# Supplementary Note: Side-Chain Substitutions in a Helical Minibinder Against an MPN Domain-Containing Protein

## The chemical problem

The target was an MPN domain-containing protein from Sphingomonas. Structures and binding effects in this note were all computed; none was observed in an experiment.

The targeted surface sets a mixed problem. Leucines on its helices form a greasy patch, but arginines and acidic residues surround that patch closely. A binder must therefore bury hydrophobic side chains while placing charges of the correct sign only a short distance away.

Target sequence: MFGAVGPALAAGPDRLADVLADRDAARMLKAHHRAMLWTLREAAVRGPILATRHALIHYLHHAHAFAPVETLHAFFLNTRRELIAEEAIAQGTPSALSVEPRQVLERALLLGATGLVLVHNHPSGDPTPSAADRLFTRRLATAAECLDIRLHDHLVIARDGHAAIAVHAIVPE

Starting binder sequence: NEEKKEWLREFIESVKEDIKKLKAKGEPENKELIELYELMIKLAEERIKAIDEGSDEPKEKKELLKKYMIAAQKLKKRKAQ

Predicted structure:
């Protein structure tokens, strides 16, 4: 059973309808949630993706903090750090072990991206990066450098907050 | 720098293994992807060489990057069809 609106809204529509015992109410809440996410996303990606970091974090928290499955997402950016595409790259526990850095970079090249921001959630609620998260991030940033692609940040999103893996020490300015 | 080089070497071996798998399948539509991966390996090898020499920009990087971008464009064109 969900203890708050966030987890309930992140659940699939059948689970929400069961909790509410009202399929029409569930539909209306999911539609409201999608509309809210749309407006938050618009604010987060209007300009260069990290120029309004708090808007991005706000969007990501509502979109991913209550998701029950760990998912790795990539924001593919142009040279002005404007969004080209946002894609789910890997899913399942642990998502960092189910994708290789070359797969992310192959996608970046196909999209013509020169910059990346990575995001994943921790279903545990704890945003602390794991050793595996840090290792994957270092590997990706190192390989990206060879292709003149910059990994700008790797954000971990969870119910209890967020964290950033400090990629600037890995990737030259 | 030794840690970065070791991770680049691991990356290279991972890509080589994927090329091997793609070639074993023998599917002609994978040709452009294999070419892209071979250029990825060369770029990573040049980065290792640059680290060993204490250089930020190896001489061959620009040429390899041009070839890489051409190969990526071919792959993008094929996927759009």
């Amino acid at each position: 059973m969900f203890g708050a609106v966030g987890p309930a809204l992140a659940a699939g529509p059948d689970r929400l309808a069961d909790v509410l015992a009202d399929r029409d109410a569930a539909r209306m809440l999911k539609a409201h949630h999608r509309a809210m996410l749309w407006t938050l996303r618009e604010a987060a990606v209007r300009g260069p993706i990290l120029a309004t970091r708090h808007a991005l974090i706000h969007y990501l928290h509502h979109a991913h903090a209550f998701a029950p499955v760990e998912t790795l997402h990539a924001f593919f950016l142009n040279t002005r750090r404007e969004l080209i595409a946002e894609e789910a790259i890997a899913q399942g526990t642990p998502s960092a072990l189910s994708v290789e850095p070359r797969q992310v970079l192959e996608r970046a090249l196909l999209l013509g991206a020169t910059g990346l921001v990575l995001v994943h959630n921790h279903p545990s609620g704890d945003p602390t990066p794991s050793a595996a998260d840090r290792l994957f991030t270092r590997r990706l940033a190192t390989a990206a450098e060879c292709l003149d692609i910059r990994l700008h940040d790797h954000l971990v999103i969870a119910r209890d907050g967020h964290a950033a893996i400090a990629v600037h020490a890995i990737v030259p300015e | 720098n030794e840690e970065k080089k070791e991770w680049l070497r691991e990356f290279i071996e991972s890509v080589k293994e994927d090329i091997k798998k793609l070639k074993a399948k023998g599917e002609p539509e994978n040709k452009e992807l294999i070419e892209l991966y071979e250029l990825m390996i060369k770029l990573a090898e040049e980065r290792i060489k640059a680290i060993d020499e204490g250089s930020d920009e190896p001489k061959e990087k620009k040429e390899l990057l041009k070839k890489y971008m051409i190969a990526a464009q071919k792959l993008k064109k094929r996927k759009a069809q």

The binder was an 81-residue, three-helix minibinder. In the starting model, helix 1 placed Trp7 on target Arg138 and Phe11 on target Ala143, while Lys4 formed a salt bridge with target Glu145. From helix 2, Arg47 paired with the same glutamate and Tyr37 hydrogen-bonded to target Arg102. Helix 3 contributed a salt bridge from Lys61 to target Asp148, with Leu65, Tyr68 and Lys76 lying against target Leu109, Leu110 and Leu147.

Each step below was compared with the best design up to that point, called the reference. The starting binder was the first reference.

## Step 1: R47M

The complex between the target and the R47M variant was predicted to bind about as tightly as the reference, which was retained. Arg47, on helix 2, had formed a salt bridge with target Glu145. Met47 instead lay against Glu145 and Cys146. In the same model, binder Lys61 gained a hydrogen bond to the backbone of Glu145, and Lys79 a salt bridge with target Glu106. These new contacts may have offset the lost charge pair.

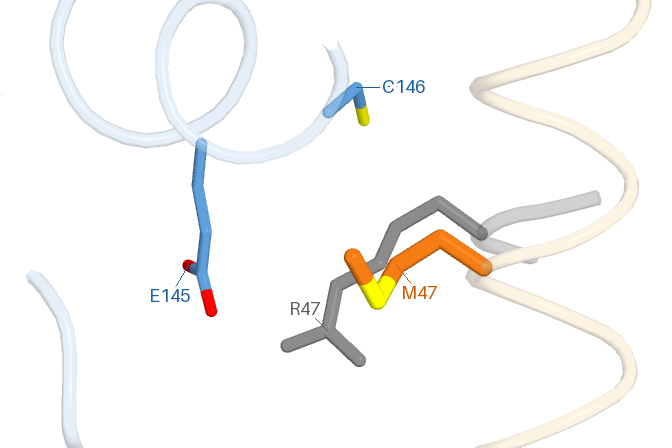
Close-up of R47M, with the old side chain in gray, the new one in orange and target residues Glu145 and Cys146 in blue. The close-ups each come from a single predicted structure, whose polar contacts are dashed; only those that persist from model to model count as bonds in the text.

## Step 2: M40Q + L43V

M40Q + L43V yielded a binder that, compared to the reference, was predicted to grip the target less firmly, so the reference stood. Both positions lie on helix 2, where Met40 had only light contact with target Arg102 and Leu147, and Leu43 with Cys146 and Leu147. The variant's placement on the target was not predicted reliably. Glutamine is more polar than methionine and valine is smaller than leucine, so either change could have weakened hydrophobic contact; the pair does not show which mattered.

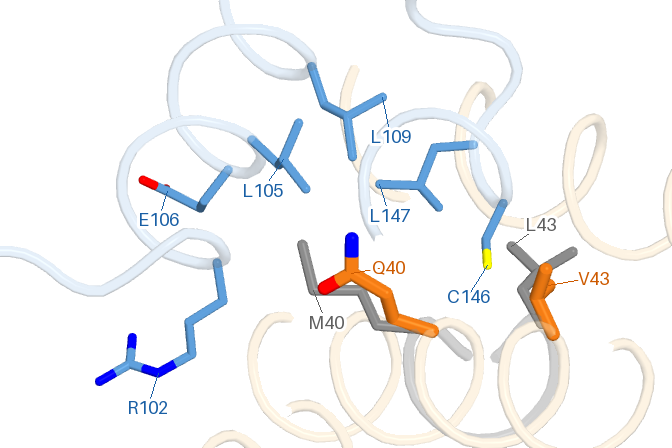
Close-up of M40Q + L43V, laid onto the reference pose, with target residues Arg102, Leu105, Glu106, Leu109, Cys146 and Leu147.

## Step 3: K4N + K79V

With K4N + K79V, the binder appeared in the predictions to bind the target far less tightly, and the reference was kept. Lys4, on helix 1, had formed a salt bridge with target Glu145, whereas Lys79, on helix 3, had no steady contact with the target. No dependable arrangement emerged for the variant. Asparagine carries no charge to pair with Glu145, which may have contributed, but the two substitutions were not tested apart.

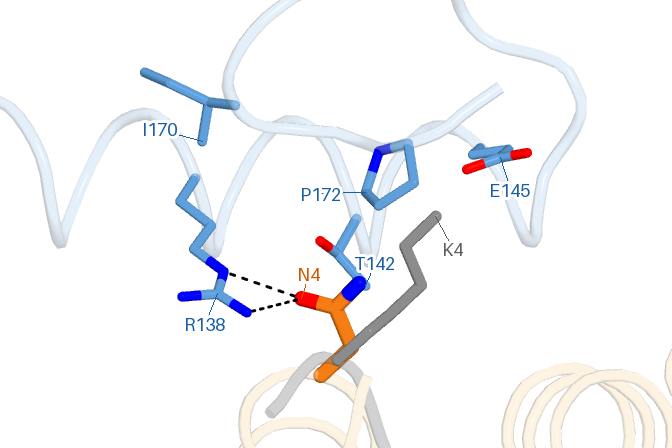
Close-up of K4N, with target residues Arg138, Thr142, Glu145, Ile170 and Pro172.

## Step 4: K61F

The complex between the target and the K61F variant was predicted to bind less tightly than the reference, which remained in place. Lys61, on helix 3, had formed a salt bridge with target Asp148. Phenylalanine cannot form one, and the model gave no trustworthy position for the new side chain. The likely cost was an acidic target residue left without its partner.

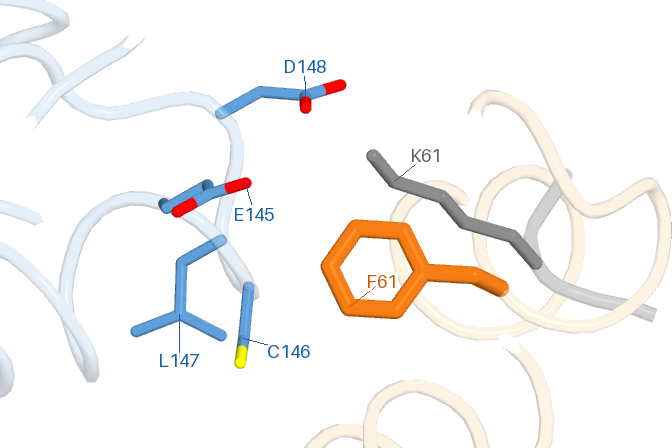
Close-up of K61F, laid onto the reference pose, with target residues Glu145, Cys146, Leu147 and Asp148.

## Step 5: K61R

K61R yielded a binder that, compared to the reference, was predicted to grip the target about as firmly, and it was not carried forward. Arg61 kept the salt bridge with target Asp148 and added hydrogen bonds to the backbone of Glu145 and Cys146. Elsewhere, binder Glu10 paired with target Arg139, Phe11 reached Leu105 and Tyr37 hydrogen-bonded to Glu106, while Lys76 lost Leu110. Retaining the positive charge probably preserved the main interaction. The contacts do not explain why the additions brought no predicted gain.

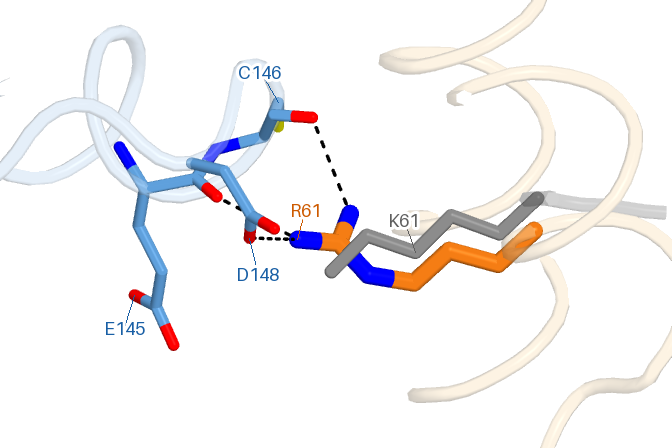
Close-up of K61R, with target residues Glu145, Cys146 and Asp148.

## Step 6: L43F

With L43F, the binder appeared in the predictions to bind the target less tightly, and the reference was unchanged. Leu43, on helix 2, had made slight contact with target Cys146 and Leu147. The model could not place the phenylalanine variant with confidence. The larger aromatic ring may have been difficult to accommodate there.

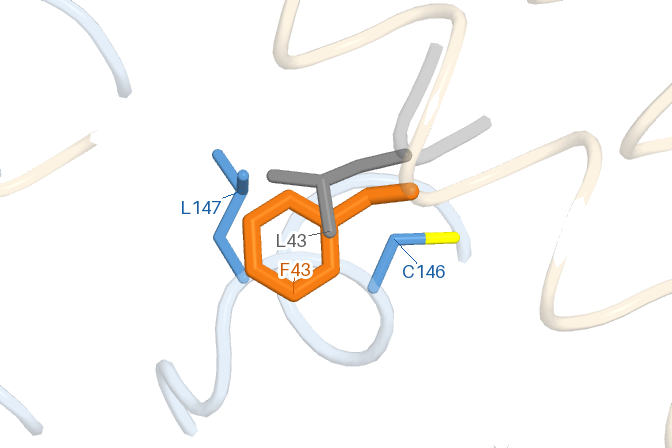
Close-up of L43F, with target residues Cys146 and Leu147.

## Step 7: L8E

The complex between the target and the L8E variant was predicted to bind far less tightly than the reference, which was kept. Leu8, on helix 1, had lightly touched target Thr142 and Cys146. No reliable pose was found with glutamate in its place. A negative charge had replaced a hydrophobic side chain at the interface, and the cost of burying that charge is a plausible reason.

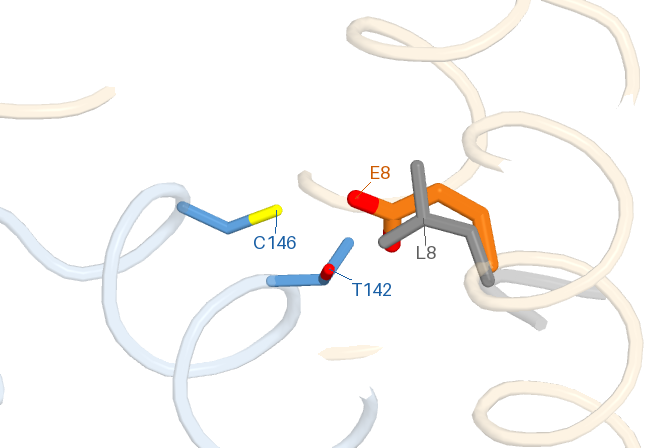
Close-up of L8E, laid onto the reference pose, with target residues Thr142 and Cys146.

## Step 8: Y68R

Y68R yielded a binder that, compared to the reference, was predicted to grip the target more firmly, and it became the new reference. Tyr68, on helix 3, had lain against target Leu109 and Leu147. Arg68 kept the contact with Leu109 and hydrogen-bonded to the backbone of Leu147. Binder Glu10 also gained a salt bridge with target Arg139, Phe11 gained contact with Leu105, and Leu36 with Leu109. Arginine may suit this position because its long chain can touch a leucine while its polar end forms a hydrogen bond.

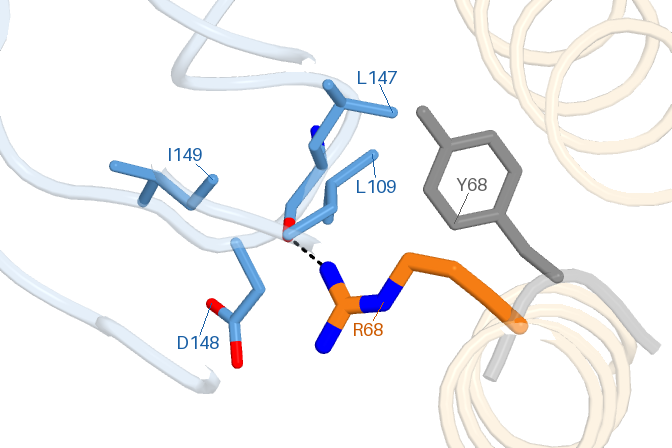
Close-up of Y68R, with target residues Leu109, Leu147, Asp148 and Ile149.

## Step 9: M40F

With M40F, the binder appeared in the predictions to bind the target about as tightly, and the Y68R design remained the reference. In that design Met40, on helix 2, contacted target Leu105, Leu109 and Leu147. Phe40 kept all three and added Arg102, while binder Lys79 gained contact with Leu110. Both side chains are large and hydrophobic, which may be why the exchange was close to neutral.

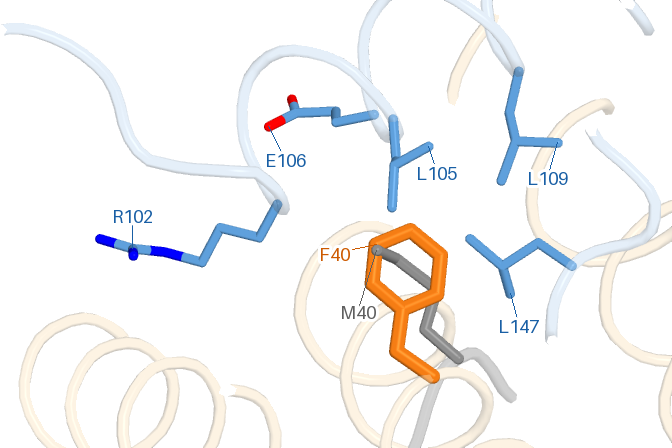
Close-up of M40F, with target residues Arg102, Leu105, Glu106, Leu109 and Leu147.

## Step 10: M40L

The complex between the target and the M40L variant was predicted to bind less tightly than the reference, which was retained. Leu40 kept only target Leu109, losing Leu105 and Leu147. The binder also shifted on the surface: Lys4 and Leu8 lost Thr142, and Trp7 lost Arg138. Leucine is shorter than methionine or phenylalanine, so it may have filled this part of the patch less well.

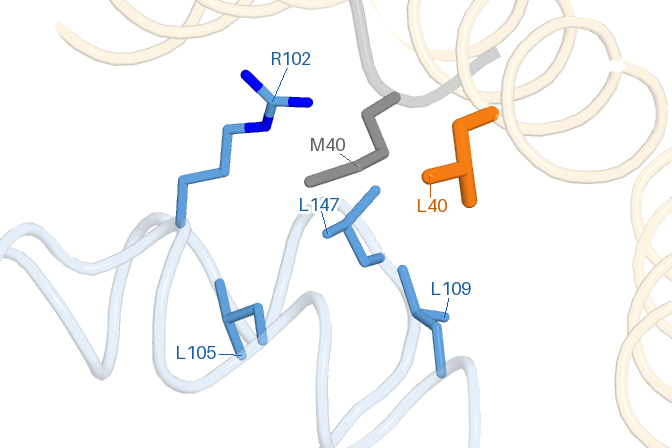
Close-up of M40L, with target residues Arg102, Leu105, Leu109 and Leu147.

## Step 11: L33F

L33F yielded a binder that, compared to the reference, was predicted to grip the target far less firmly, and it was set aside. Leu33, on helix 2, had rested against target Glu106. The model did not settle on a credible placement for the variant. The added bulk of the ring may have been poorly tolerated, although no contacts were available to confirm this.

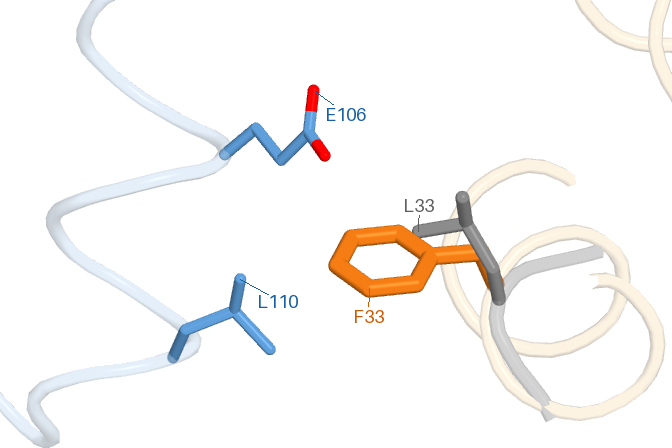
Close-up of L33F, laid onto the reference pose, with target residues Glu106 and Leu110.

## Step 12: L8Y + L65F

With L8Y + L65F, the binder appeared in the predictions to bind the target less tightly, and the reference stood. Tyr8, on helix 1, kept target Thr142 and added Cys146 and a hydrogen bond to Glu145. Phe65, on helix 3, lost the contacts Leu65 had made with Leu147 and Asp148. Elsewhere, binder Arg47 exchanged its salt bridge with Glu145 for packing and a backbone hydrogen bond to that residue, Ala44 gained Cys146, Lys4 lost Thr142 and Phe11 lost Arg102. The lost contacts may have outweighed the new ones, but the effects of the two substitutions cannot be separated.

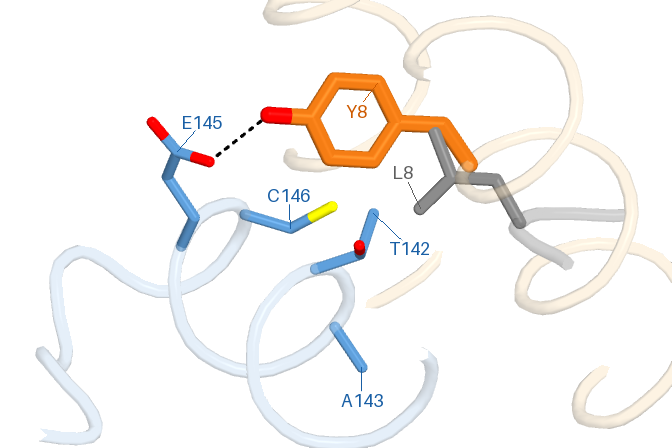
Close-up of L8Y, with target residues Thr142, Ala143, Glu145 and Cys146.

## Step 13: F11L

The complex between the target and the F11L variant was predicted to bind less tightly than the reference, which was kept. Phe11, on helix 1, had contacted target Arg102, Leu105 and Ala143. Leu11 retained Arg102 and Ala143 but lost Leu105. The smaller side chain, lacking a ring, probably covered less of the patch.

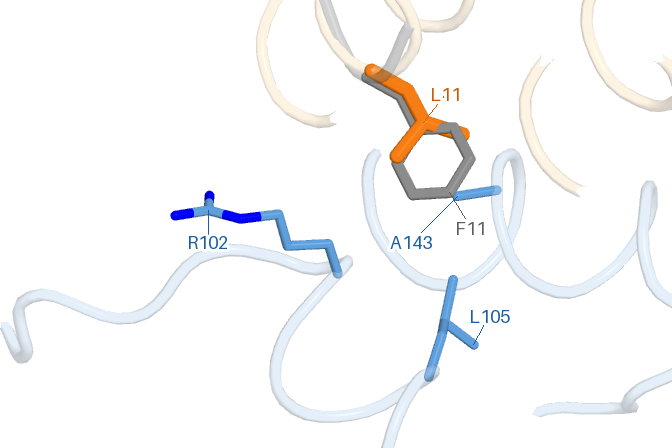
Close-up of F11L, with target residues Arg102, Leu105 and Ala143.

## Step 14: W7L

W7L yielded a binder that, compared to the reference, was predicted to grip the target far more firmly, and it became the new reference, now carrying Y68R and W7L. Trp7, on helix 1, had lain against target Arg138, Arg139 and Thr142. Leu7 kept Arg138 and Thr142, gave up Arg139 and gained Pro172. Binder Glu3 also reached Pro172 and Lys79 reached Leu110, while Lys4 lost Thr142 and Asp18 lost Arg102. A smaller hydrophobic side chain may have fitted better here, though the exchange of contacts does not account for so large a gain.

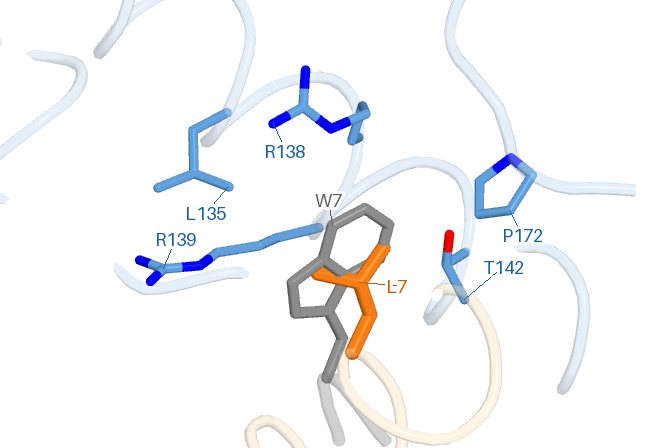
Close-up of W7L, with target residues Leu135, Arg138, Arg139, Thr142 and Pro172.

## Step 15: F11R + L75K

With F11R + L75K, the binder appeared in the predictions to bind the target far less tightly, and the reference was unchanged. Phe11 had contacted target Pro101, Arg102, Leu105 and Ala143, and Leu75, on helix 3, had contacted Leu110. No convincing pose was obtained for the variant. Both substitutions put positive charge where hydrophobic side chains had been, and Arg11 would also have been introduced near the like-charged Arg102. Their separate costs are unknown.

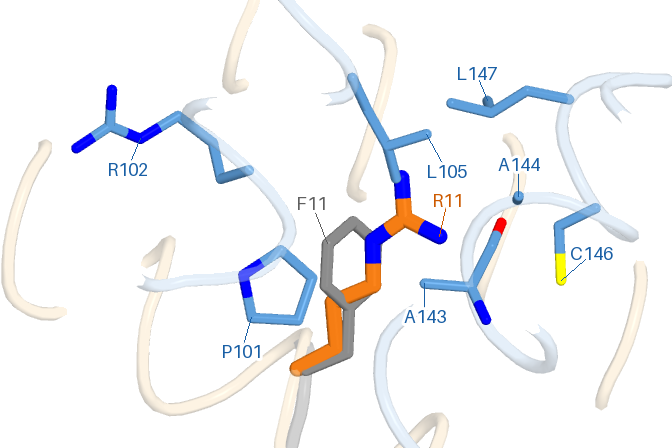
Close-up of F11R, laid onto the reference pose, with target residues Pro101, Arg102, Leu105, Ala143, Ala144, Cys146 and Leu147.

## Step 16: L43M + R47Q

The complex between the target and the L43M + R47Q variant was predicted to bind more tightly than the reference, and both substitutions were carried forward. On helix 2, Met43 kept the contact Leu43 had made with target Leu147. Gln47 kept Cys146 but lost the salt bridge that Arg47 had formed with Glu145. Lys4 also lost a hydrogen bond to the backbone of Pro172, and Leu65 lost Leu147. The listed contacts do not explain the predicted gain, nor can it be assigned to either substitution.

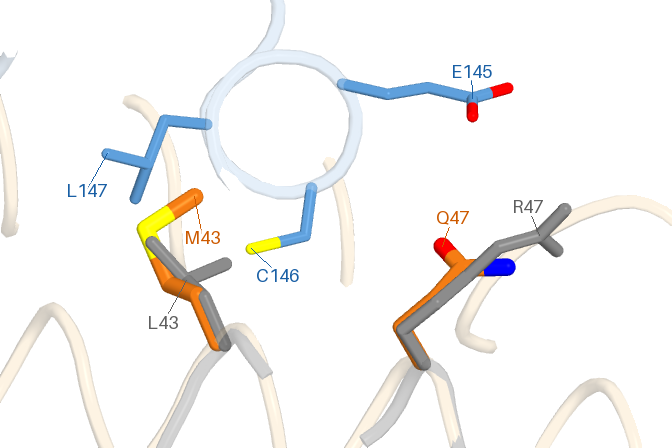
Close-up of L43M + R47Q, with target residues Glu145, Cys146 and Leu147.

## Step 17: M40F in the updated reference

M40F yielded a binder that, compared to the reference, was predicted to grip the target about as firmly, and methionine was retained. Met40 had contacted target Arg102, Leu105, Glu106, Leu109 and Leu147. Phe40 kept all of these except Glu106, and binder Leu8 lost Cys146. As in the earlier background, the two large hydrophobic side chains appeared nearly interchangeable.

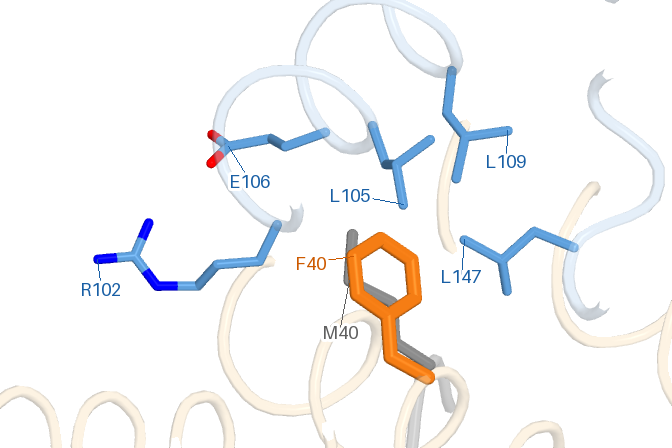
Close-up of M40F in the updated reference, with target residues Arg102, Leu105, Glu106, Leu109 and Leu147.

## The final design

The best design overall was the step 16 variant, which combined Y68R, W7L, L43M and R47Q. It was predicted to bind far more tightly than the starting binder, through a confidently modelled interface.

Final binder sequence: NEEKKELLREFIESVKEDIKKLKAKGEPENKELIELYELMIKMAEEQIKAIDEGSDEPKEKKELLKKRMIAAQKLKKRKAQ

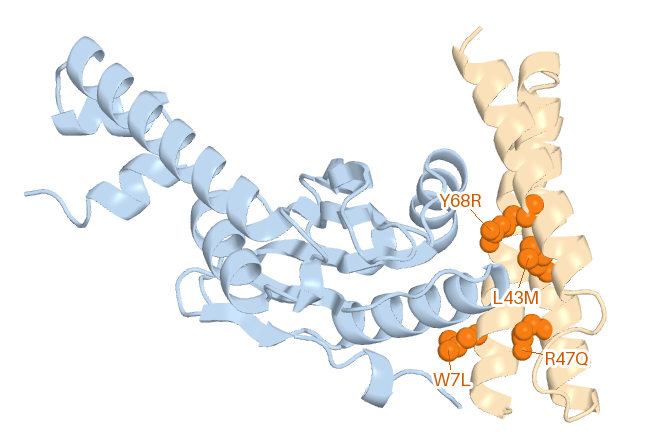
The whole final complex, with the target in pale blue, the binder in pale orange and the side chains that differ from the start shown as orange spheres.

## What this target wants from a binder

The predictions favored a hydrophobic core with charges matched around it. At position 11, phenylalanine covered target Pro101, Arg102, Leu105 and Ala143; leucine was predicted to be weaker, and arginine fared far worse in a pair with L75K. Position 40 favored a large hydrophobic side chain, with methionine and phenylalanine about equal and leucine weaker. Glutamine there was tested only alongside L43V, in a weaker variant.

Size mattered in both directions. Position 7 favored leucine over tryptophan beside Arg138 and Thr142. Leucine was also preferred to phenylalanine at position 33, by a large margin. At position 8, glutamate was strongly disfavored, while tyrosine was tried only in a weaker pair. Position 43 did not favor phenylalanine; methionine there belonged to an improved pair, so its own contribution remains open.

Among the polar positions, 61 favored a positive charge facing target Asp148, supplied about equally well by lysine or arginine. Position 68 favored arginine, which combined contact with Leu109 and a hydrogen bond to the backbone of Leu147. Lys4 paired with Glu145 in the final model, and its loss accompanied a large predicted decline, though K79V was present too. A charge at position 47 seemed dispensable: methionine was about neutral there, and glutamine was part of an improved pair.

The predictions therefore advise against placing charge in the hydrophobic core, leaving Asp148 without a positive partner, or assuming that a larger aromatic side chain will improve a contact. Other contacts in the final model, including salt bridges from Glu3 to Arg138 and from Asp18 to Arg102, and hydrogen bonds from Tyr37 to Arg102 and Glu106, were never tested by substitution, so their importance remains unknown.